Client: A phenylalanine sits on a strand of my target, a PaaI family thioesterase from Corynebacterium, amid hydrophobic and charged neighbours. What does an antibody Fv need in order to cover that site?

The target sequence is: MSVAELLNTAISRPLTDAELSELNEINTGLDATLGVNYTVVSRKQVRAQISVAEGHLQPFGLVNGGVFCSLAESTGSLLAMILADGQPVAGVNNTTDMISSVKAGVVTVIAAPLHNGATTQLISVECFQRDRLVARTTLRTIRLEG

The starting Fv is: VH: QVQLVQSGAEVKKPGSSVKVSCKASGGSFSKQIYSWVRQAPGQGLEWMGWISPLFEVTNYAQKFQGRVIITADESSNTAYMELNSLKSEDTAVYYCAKLARYEDPYTVVPLPLYIDIWGQGTMVTVSS VL: DIVLTQTPLSLPVSLGDQASISCRSSQSLLDDDDDGSVHWYLQKPGQSPKLLIYKASNRASGVPDRFSGSGSGTDFTLKISRVEAEDLGVYFCSQKDDNERITFGAGTKLELK

Computed backbone of the complex, before any changes:
Amino acid sequence: MSVAELLNTAISRPLTDAELSELNEINTGLDATLGVNYTVVSRKQVRAQISVAEGHLQPFGLVNGGVFCSLAESTGSLLAMILADGQPVAGVNNTTDMISSVKAGVVTVIAAPLHNGATTQLISVECFQRDRLVARTTLRTIRLEG
Amino acid sequence: QVQLVQSGAEVKKPGSSVKVSCKASGGSFSKQIYSWVRQAPGQGLEWMGWISPLFEVTNYAQKFQGRVIITADESSNTAYMELNSLKSEDTAVYYCAKLARYEDPYTVVPLPLYIDIWGQGTMVTVSS
Amino acid sequence: DIVLTQTPLSLPVSLGDQASISCRSSQSLLDDDDDGSVHWYLQKPGQSPKLLIYKASNRASGVPDRFSGSGSGTDFTLKISRVEAEDLGVYFCSQKDDNERITFGAGTKLELK
């Protein structure tokens, strides 16, 4: 399946484990560079994880704050495209609060809709390590077709 | 607070299925996370899975993947656990439970933390 | 997956004794102030389990001061300063993994000598 076909499926129902595996196998670009692994893809939630690696770290051994911005952009934009019923969307604002530092382990990213308008979407993205909120993003997207 | 009341005891034959209900009261049903835990006679606790009704997300223990179905009915404030292809070793008390969730002013999505409220349990006996 | 190892599995006591129960986690990557990863439950005979301690050291509502929890990382301890008859039963520790899956220890039966 292509990304477009998986996205179309996600509009009407959550992706299955097999479809998630397929999505993660065809992962490219920044998501592949960061090692993003999607675990839930649906109209109500997009969830993903990364395992912290050396490439995520700033020079003093903490996860670079920009990683959280990037995770939120990827997961939130995927959710926004689903909410837009497969119409293209563009990110127009990403406001990320870095709340707690991370140095190792797994980061869980959870995107959920705040508002699905005719023109714009507002997405809340929260990053956790176990039980601790480490970053929070408000992502605004706009439908591109005019 | 939240209270959980489960359906009554059941006796089942091997190869059949059971569906245990858990009616919740005293809170916002869809915003909570409901979990199922079983305990065979004289044994420890075994987590089976949980559901977030609001986001329609389920999570199952590896051992039960493919045999257990956890659902929720918002109209009746009831969570369900269905276990298929029953065997004698599935004889156990089945508990529903509510998970405490992460809380702060930023959190939109309920993140499960620990079990804070348990139902009374439902005995399921599997015998010929 | 996380494995929680409880010791001892059986703890015979006399009323008024101190009791100490250990729970060791096979994994912990958290090296911060969040010590809330292990939770304790008491199951009295014939009853459902009930929350006793959450986030390693916080007593649930109505739990007497004689119960205390401590620990961080991989090693957690539940202590009872003076065992009473109502404390008898099976104690379970619990932890959530990175995939939001819950694991229980095998249990520690606190029983009279």

Consultant: That residue is F128. The third loop of VH lies across it and reaches target L114, E126 and R136, while the third loop of VL pairs charges with target R47, R130 and D131. All structures and outcomes here are computed, and none has been tested experimentally. Numbering is sequential along each chain; binder residues carry VH or VL, and the rest are the target's.

Client: What does VH T107Y do? The threonine only grazes E126, F128 and L133.

Consultant: It is predicted to be neutral, so the starting design remains the current lead. The tyrosine rests against L114 and E126 and hydrogen bonds to S124 and E126. However, VH Y106 and VH V108 lose their backbone hydrogen bonds to the target, so gains and losses may cancel.

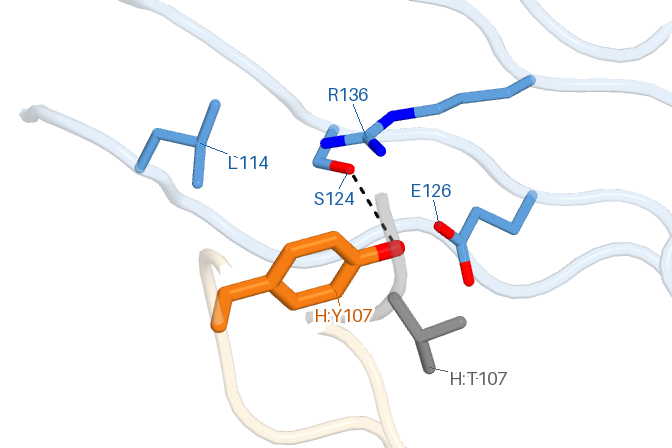
VH T107Y near target L114, S124, E126 and R136, with the old binder laid onto the new pose, the old side chain gray, the new one orange and target residues blue. Each close-up shows one of several predicted models, with close polar atoms joined by dashes; the text follows the consensus of the predictions, so the two can differ.

Client: How about VH Y102S, VH L111T and VL L29T together? Both VH residues touch F128 and D131, the tyrosine also reaches L133, and VL L29 has no steady contact.

Consultant: This mutant is expected to hurt badly, and it has no reliable placement on the target. Shrinking both side chains over F128 plausibly removes hydrophobic support, though no swap can be blamed individually.

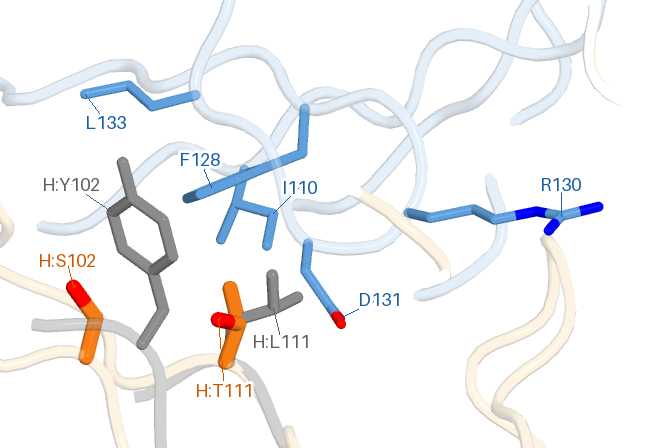
VH L111T and VH Y102S with target I110, F128, R130, D131 and L133.

Client: And VH F55D, VH Y102R and VH V108P? The phenylalanine lies against K44, the tyrosine covers F128, D131 and L133, and the valine touches L114 while its backbone bonds to E126.

Consultant: The combination is predicted to be strongly deleterious, with no dependable pose to inspect. Arginine may suit the hydrophobic patch poorly, and proline constrains the backbone and removes its amide hydrogen, but these are chemical guesses.

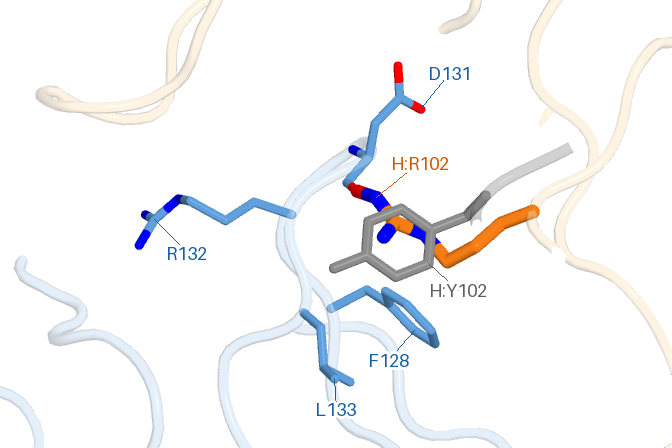
VH Y102R beside target F128, D131, R132 and L133.

Client: What about VL D31Y? That aspartate, in the first VL loop, makes no lasting contact.

Consultant: It is predicted to be beneficial, and this mutant becomes the current lead. The tyrosine settles against A104, G105, Q129 and R130 and hydrogen bonds to R130. Its ring probably fills space beside the target's loops that the short aspartate leaves empty.

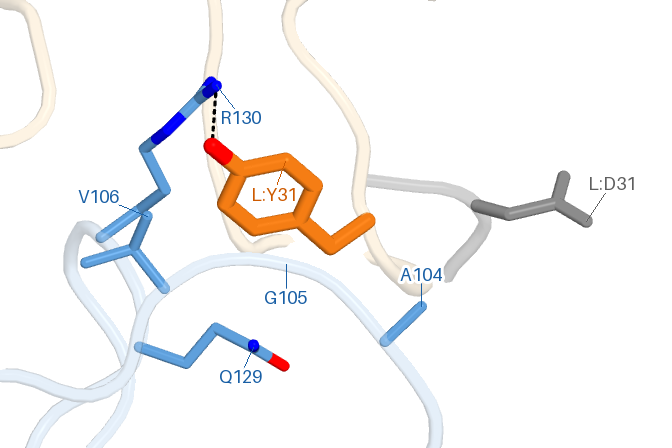
VL D31Y with target A104, G105, V106, Q129 and R130, the old binder laid onto the new pose.

Client: Suppose that tyrosine changes through VL Y31Q, alongside VH E56L and VL E100W. The glutamates form salt bridges with K44 and R47, respectively.

Consultant: That is expected to hurt greatly, and no convincing complex emerges. The mutant gives up the ring and both acidic partners for the target's positive charges, any of which could matter.

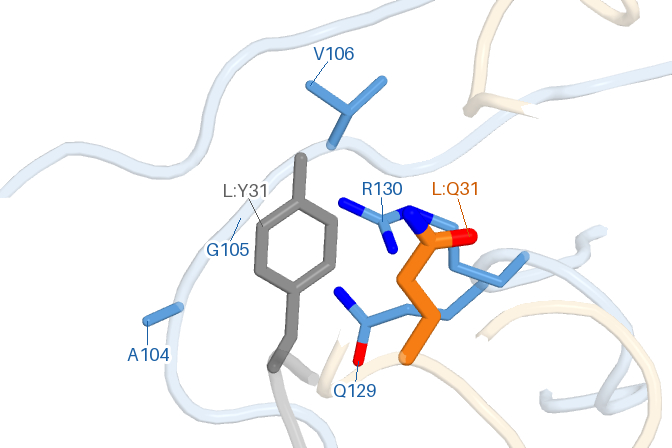
VL Y31Q laid onto the earlier pose, with target A104, G105, V106, Q129 and R130.

Client: How does VH Y102W fare? In the current lead, the tyrosine sits on F128 and L133.

Consultant: It is predicted to be deleterious. Tryptophan touches the same residues, and VH Q65 even gains a hydrogen bond to D17, so the contacts do not explain the decline.

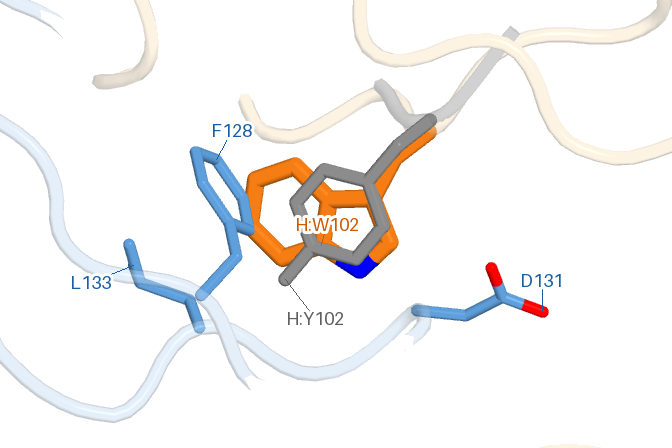
VH Y102W next to target F128, D131 and L133.

Client: Take VH Y106G, VL Y31D and VL D35S. The VH tyrosine leans on R136 and bonds to it through its backbone. VL Y31 has its contacts around R130, while VL D35 touches R130, pairs backbones with D131 and forms a salt bridge with R132.

Consultant: Together they are expected to hurt. The glycine only brushes E126 and R136, the new aspartate keeps just Q129, and the serine has no steady contact. VH D104 and VH T107 pick up interactions with R136, apparently too little to offset the losses.

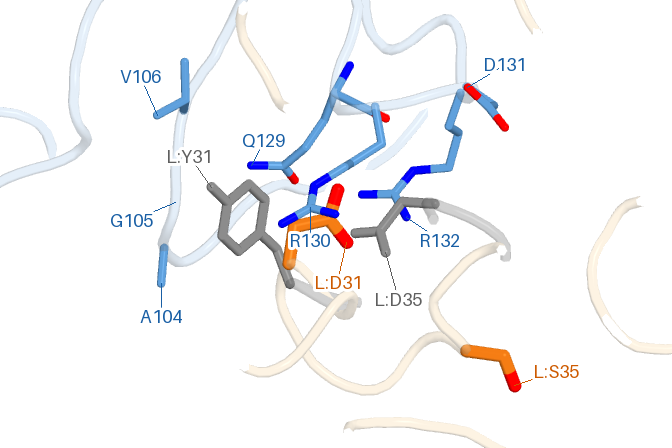
VL Y31D and VL D35S with target A104, G105, V106, Q129, R130, D131 and R132.

Client: And VL D35S alone, starting from those same contacts with R130, D131 and R132?

Consultant: That swap is expected to help, and it joins VL Y31 in the current lead. Serine drops the salt bridge but keeps the backbone bond to D131, while VH V108 gains contact with L114 and VH V109 with E126. Removing a negative charge near D131 may ease the fit. This also suggests the previous mutant suffers from losing one or both tyrosines.

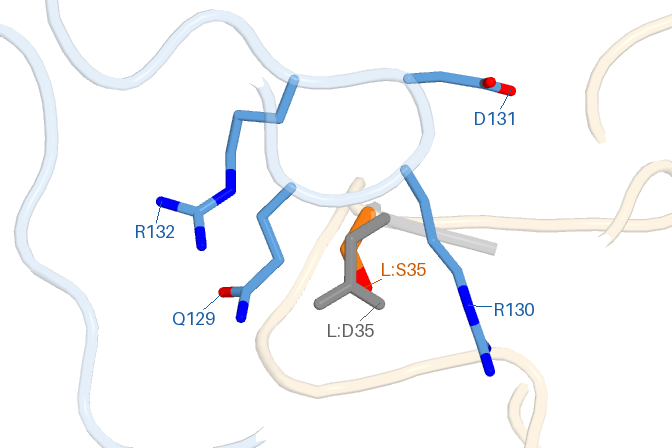
VL D35S beside target Q129, R130, D131 and R132.

Client: What happens with VH L113I, where the leucine rests against D131?

Consultant: It is predicted to be severely deleterious. Isoleucine still touches D131, but the backbone bonds from VL S28 to R130 and VL S35 to D131 disappear, as does VH V109's packing against E126. Branching nearer the backbone may shift the neighbouring loops.

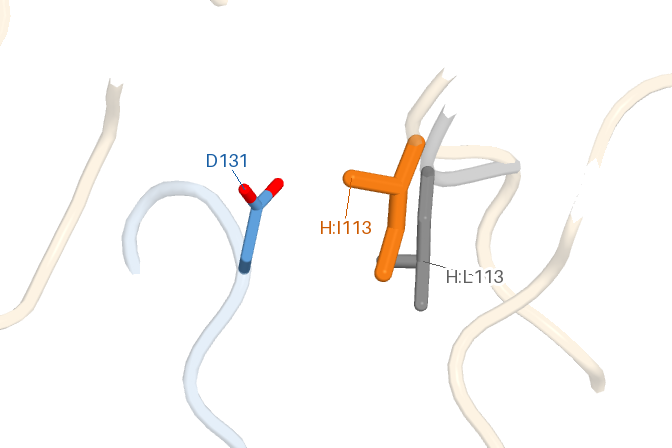
VH L113I with target D131.

Client: Consider VH Y106F, VH T107S and VL L30V. The tyrosine has its packing and backbone bond with R136, the threonine now lies against E126 and L133, and the leucine skims R130.

Consultant: This set is predicted to be beneficial, and all three swaps enter the current lead. Phenylalanine stays against R136 without the backbone bond, serine hydrogen bonds to E126, and valine still skims R130. VH V109 also reaches F128, and VL D98 gains a backbone bond to R47, although VL D32 loses a salt bridge with R132. The serine's bond may contribute, but no swap is tested separately.

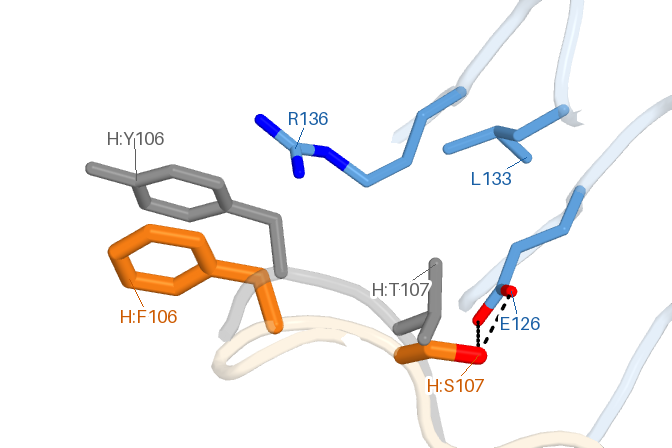
VH Y106F and VH T107S near target E126, L133 and R136.

Client: What of VL D98T? The aspartate makes backbone bonds to R47 and Q49, touches V106 and R130, and forms a salt bridge with R130.

Consultant: It is expected to hurt a great deal. Threonine retains only the R47 bond and the V106 contact, and VL S35 loses its bond to D131. The negative charge facing R130 probably anchors this loop.

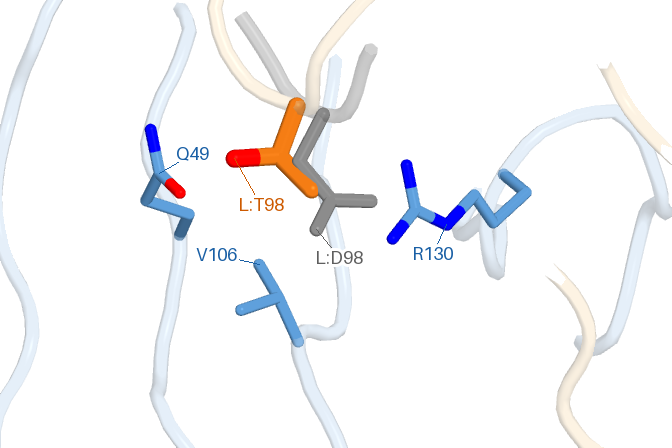
VL D98T with target Q49, V106 and R130.

Client: How about VH V109P, VL D33S and VL S35G? The valine meets I110, E126 and F128, the aspartate pairs with R132, and the serine's backbone bonds to D131.

Consultant: The mutant is predicted to be highly deleterious. Proline touches I110 and A112 but leaves E126 and F128, and VH V108 loses its backbone bond to E126. VL S33 has no stable contact, though VL D32 takes over the salt bridge, and glycine keeps the D131 bond. Proline may distort the VH loop, but the other swaps could share the blame.

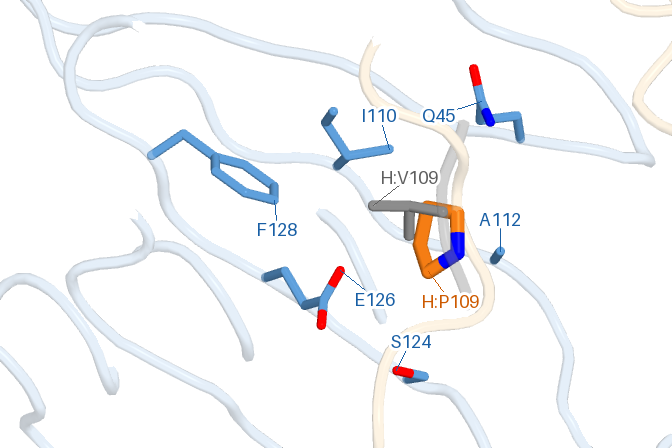
VH V109P among target Q45, I110, A112, S124, E126 and F128.

Client: VH L111 lies on F128 in the current lead. What does VH L111Y do?

Consultant: It is predicted to be neutral, so the leucine stays. Tyrosine reaches I110, F128 and R130 and hydrogen bonds to the R130 backbone. Meanwhile VH V109 leaves F128 and some VL contacts with R47 vanish, so the ring seems to gain at its neighbours' expense.

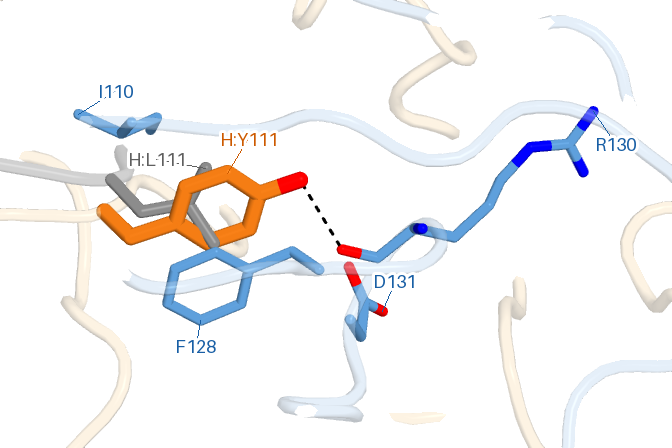
VH L111Y with target I110, F128, R130 and D131.

Client: And VH L111I at that position, with VH K31D and VH E56D? The lysine has no regular contact, and the glutamate forms its salt bridge with K44.

Consultant: These are expected to hurt. Isoleucine touches I110 and F128, VH D31 stays unengaged, and VH D56 hardly reaches K44. The shorter acid's lost salt bridge is a plausible cause, as is reduced VL contact with R47.

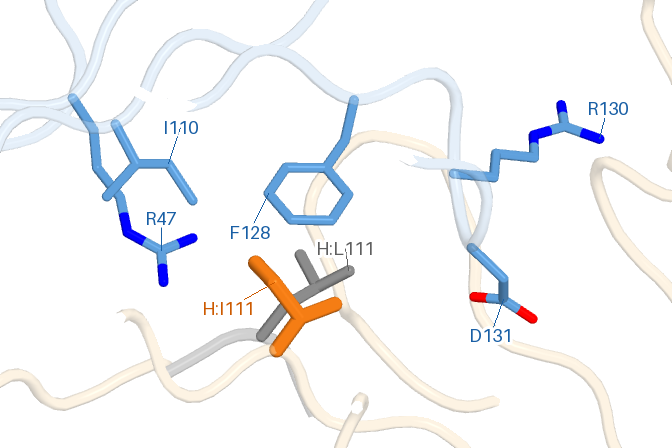
VH L111I near target R47, I110, F128, R130 and D131.

Client: What if the leucine on F128 becomes glutamate, VH L111E?

Consultant: That is predicted to be strongly deleterious, leaving no credible pose. A charge on hydrophobic F128, close to acidic D131, is probably costly, whereas uncharged leucine and tyrosine can both cover the ring.

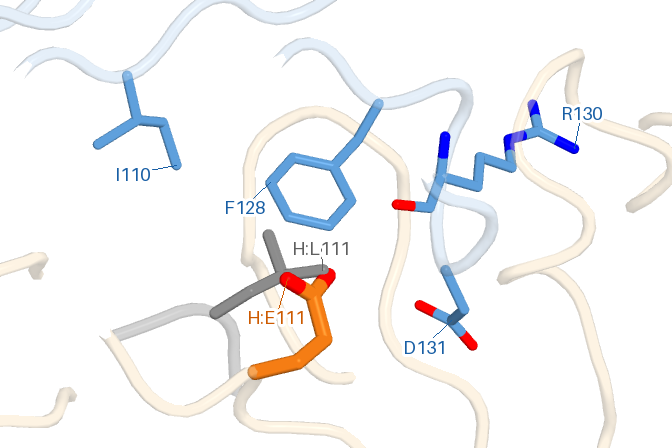
VH L111E laid onto the earlier pose, with target I110, F128, R130 and D131.

Client: How do VH S107V, VL Y31D and VL N99I fare? The old residues hydrogen bond to E126, R130 and Q49, respectively, and the tyrosine also lies against G105, Q129 and R130.

Consultant: They are expected to hurt severely, and the mutant cannot be placed with confidence. Valine and isoleucine lack hydrogen bonding side chains, and aspartate undoes a favorable swap, so the losses may add up.

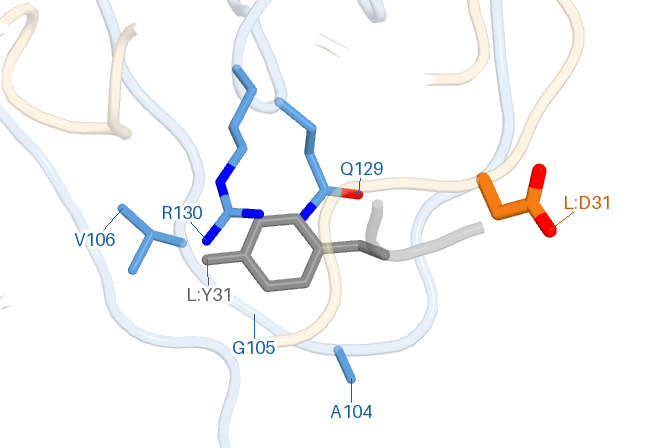
VL Y31D laid onto the earlier pose, with target A104, G105, V106, Q129 and R130.

Client: Which design comes out best overall?

Consultant: The one carrying VH Y106F, VH T107S, VL L30V, VL D31Y and VL D35S. It is predicted to be far better than the start, with a confidently modelled interface.

Its sequence is: VH: QVQLVQSGAEVKKPGSSVKVSCKASGGSFSKQIYSWVRQAPGQGLEWMGWISPLFEVTNYAQKFQGRVIITADESSNTAYMELNSLKSEDTAVYYCAKLARYEDPFSVVPLPLYIDIWGQGTMVTVSS VL: DIVLTQTPLSLPVSLGDQASISCRSSQSLVYDDDSGSVHWYLQKPGQSPKLLIYKASNRASGVPDRFSGSGSGTDFTLKISRVEAEDLGVYFCSQKDDNERITFGAGTKLELK

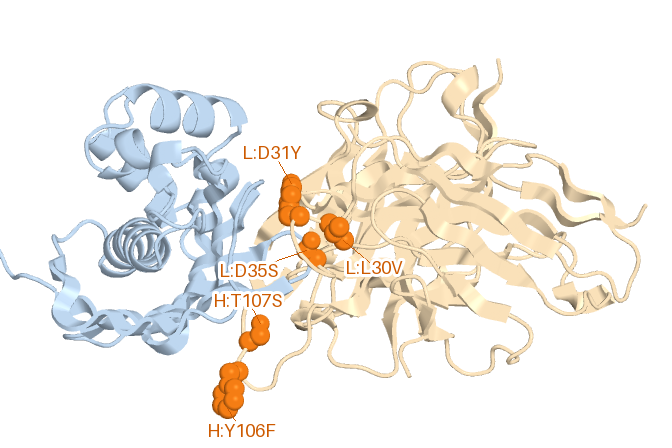
The whole final complex, with the target pale blue, the binder pale orange and side chains that differ from the start as orange spheres.

Client: So what does this target want from a binder?

Consultant: The predictions favor hydrophobic cover over F128 and its neighbours: tyrosine at VH 102, valines at VH 108 and VH 109, and leucine or tyrosine at VH 111. Nearby, the best design has leucine at VH 113 against D131, a small hydrogen bond donor at VH 107 for E126, and an aromatic ring at VH 106 against R136.

Around that patch, they favor tyrosine at VL 31 beside R130, serine over aspartate at VL 35, and matched charges. VL D98 facing R130 has the clearest support; VH E56, VL D33, VL K96 and VL E100 pair with K44, R132, D131 and R47, respectively.

They argue against an acid at VH 111, tryptophan at VH 102 and isoleucine at VH 113. Less certainly, because those swaps come in groups, they also discourage small polar residues over F128 and proline at VH 108 or VH 109.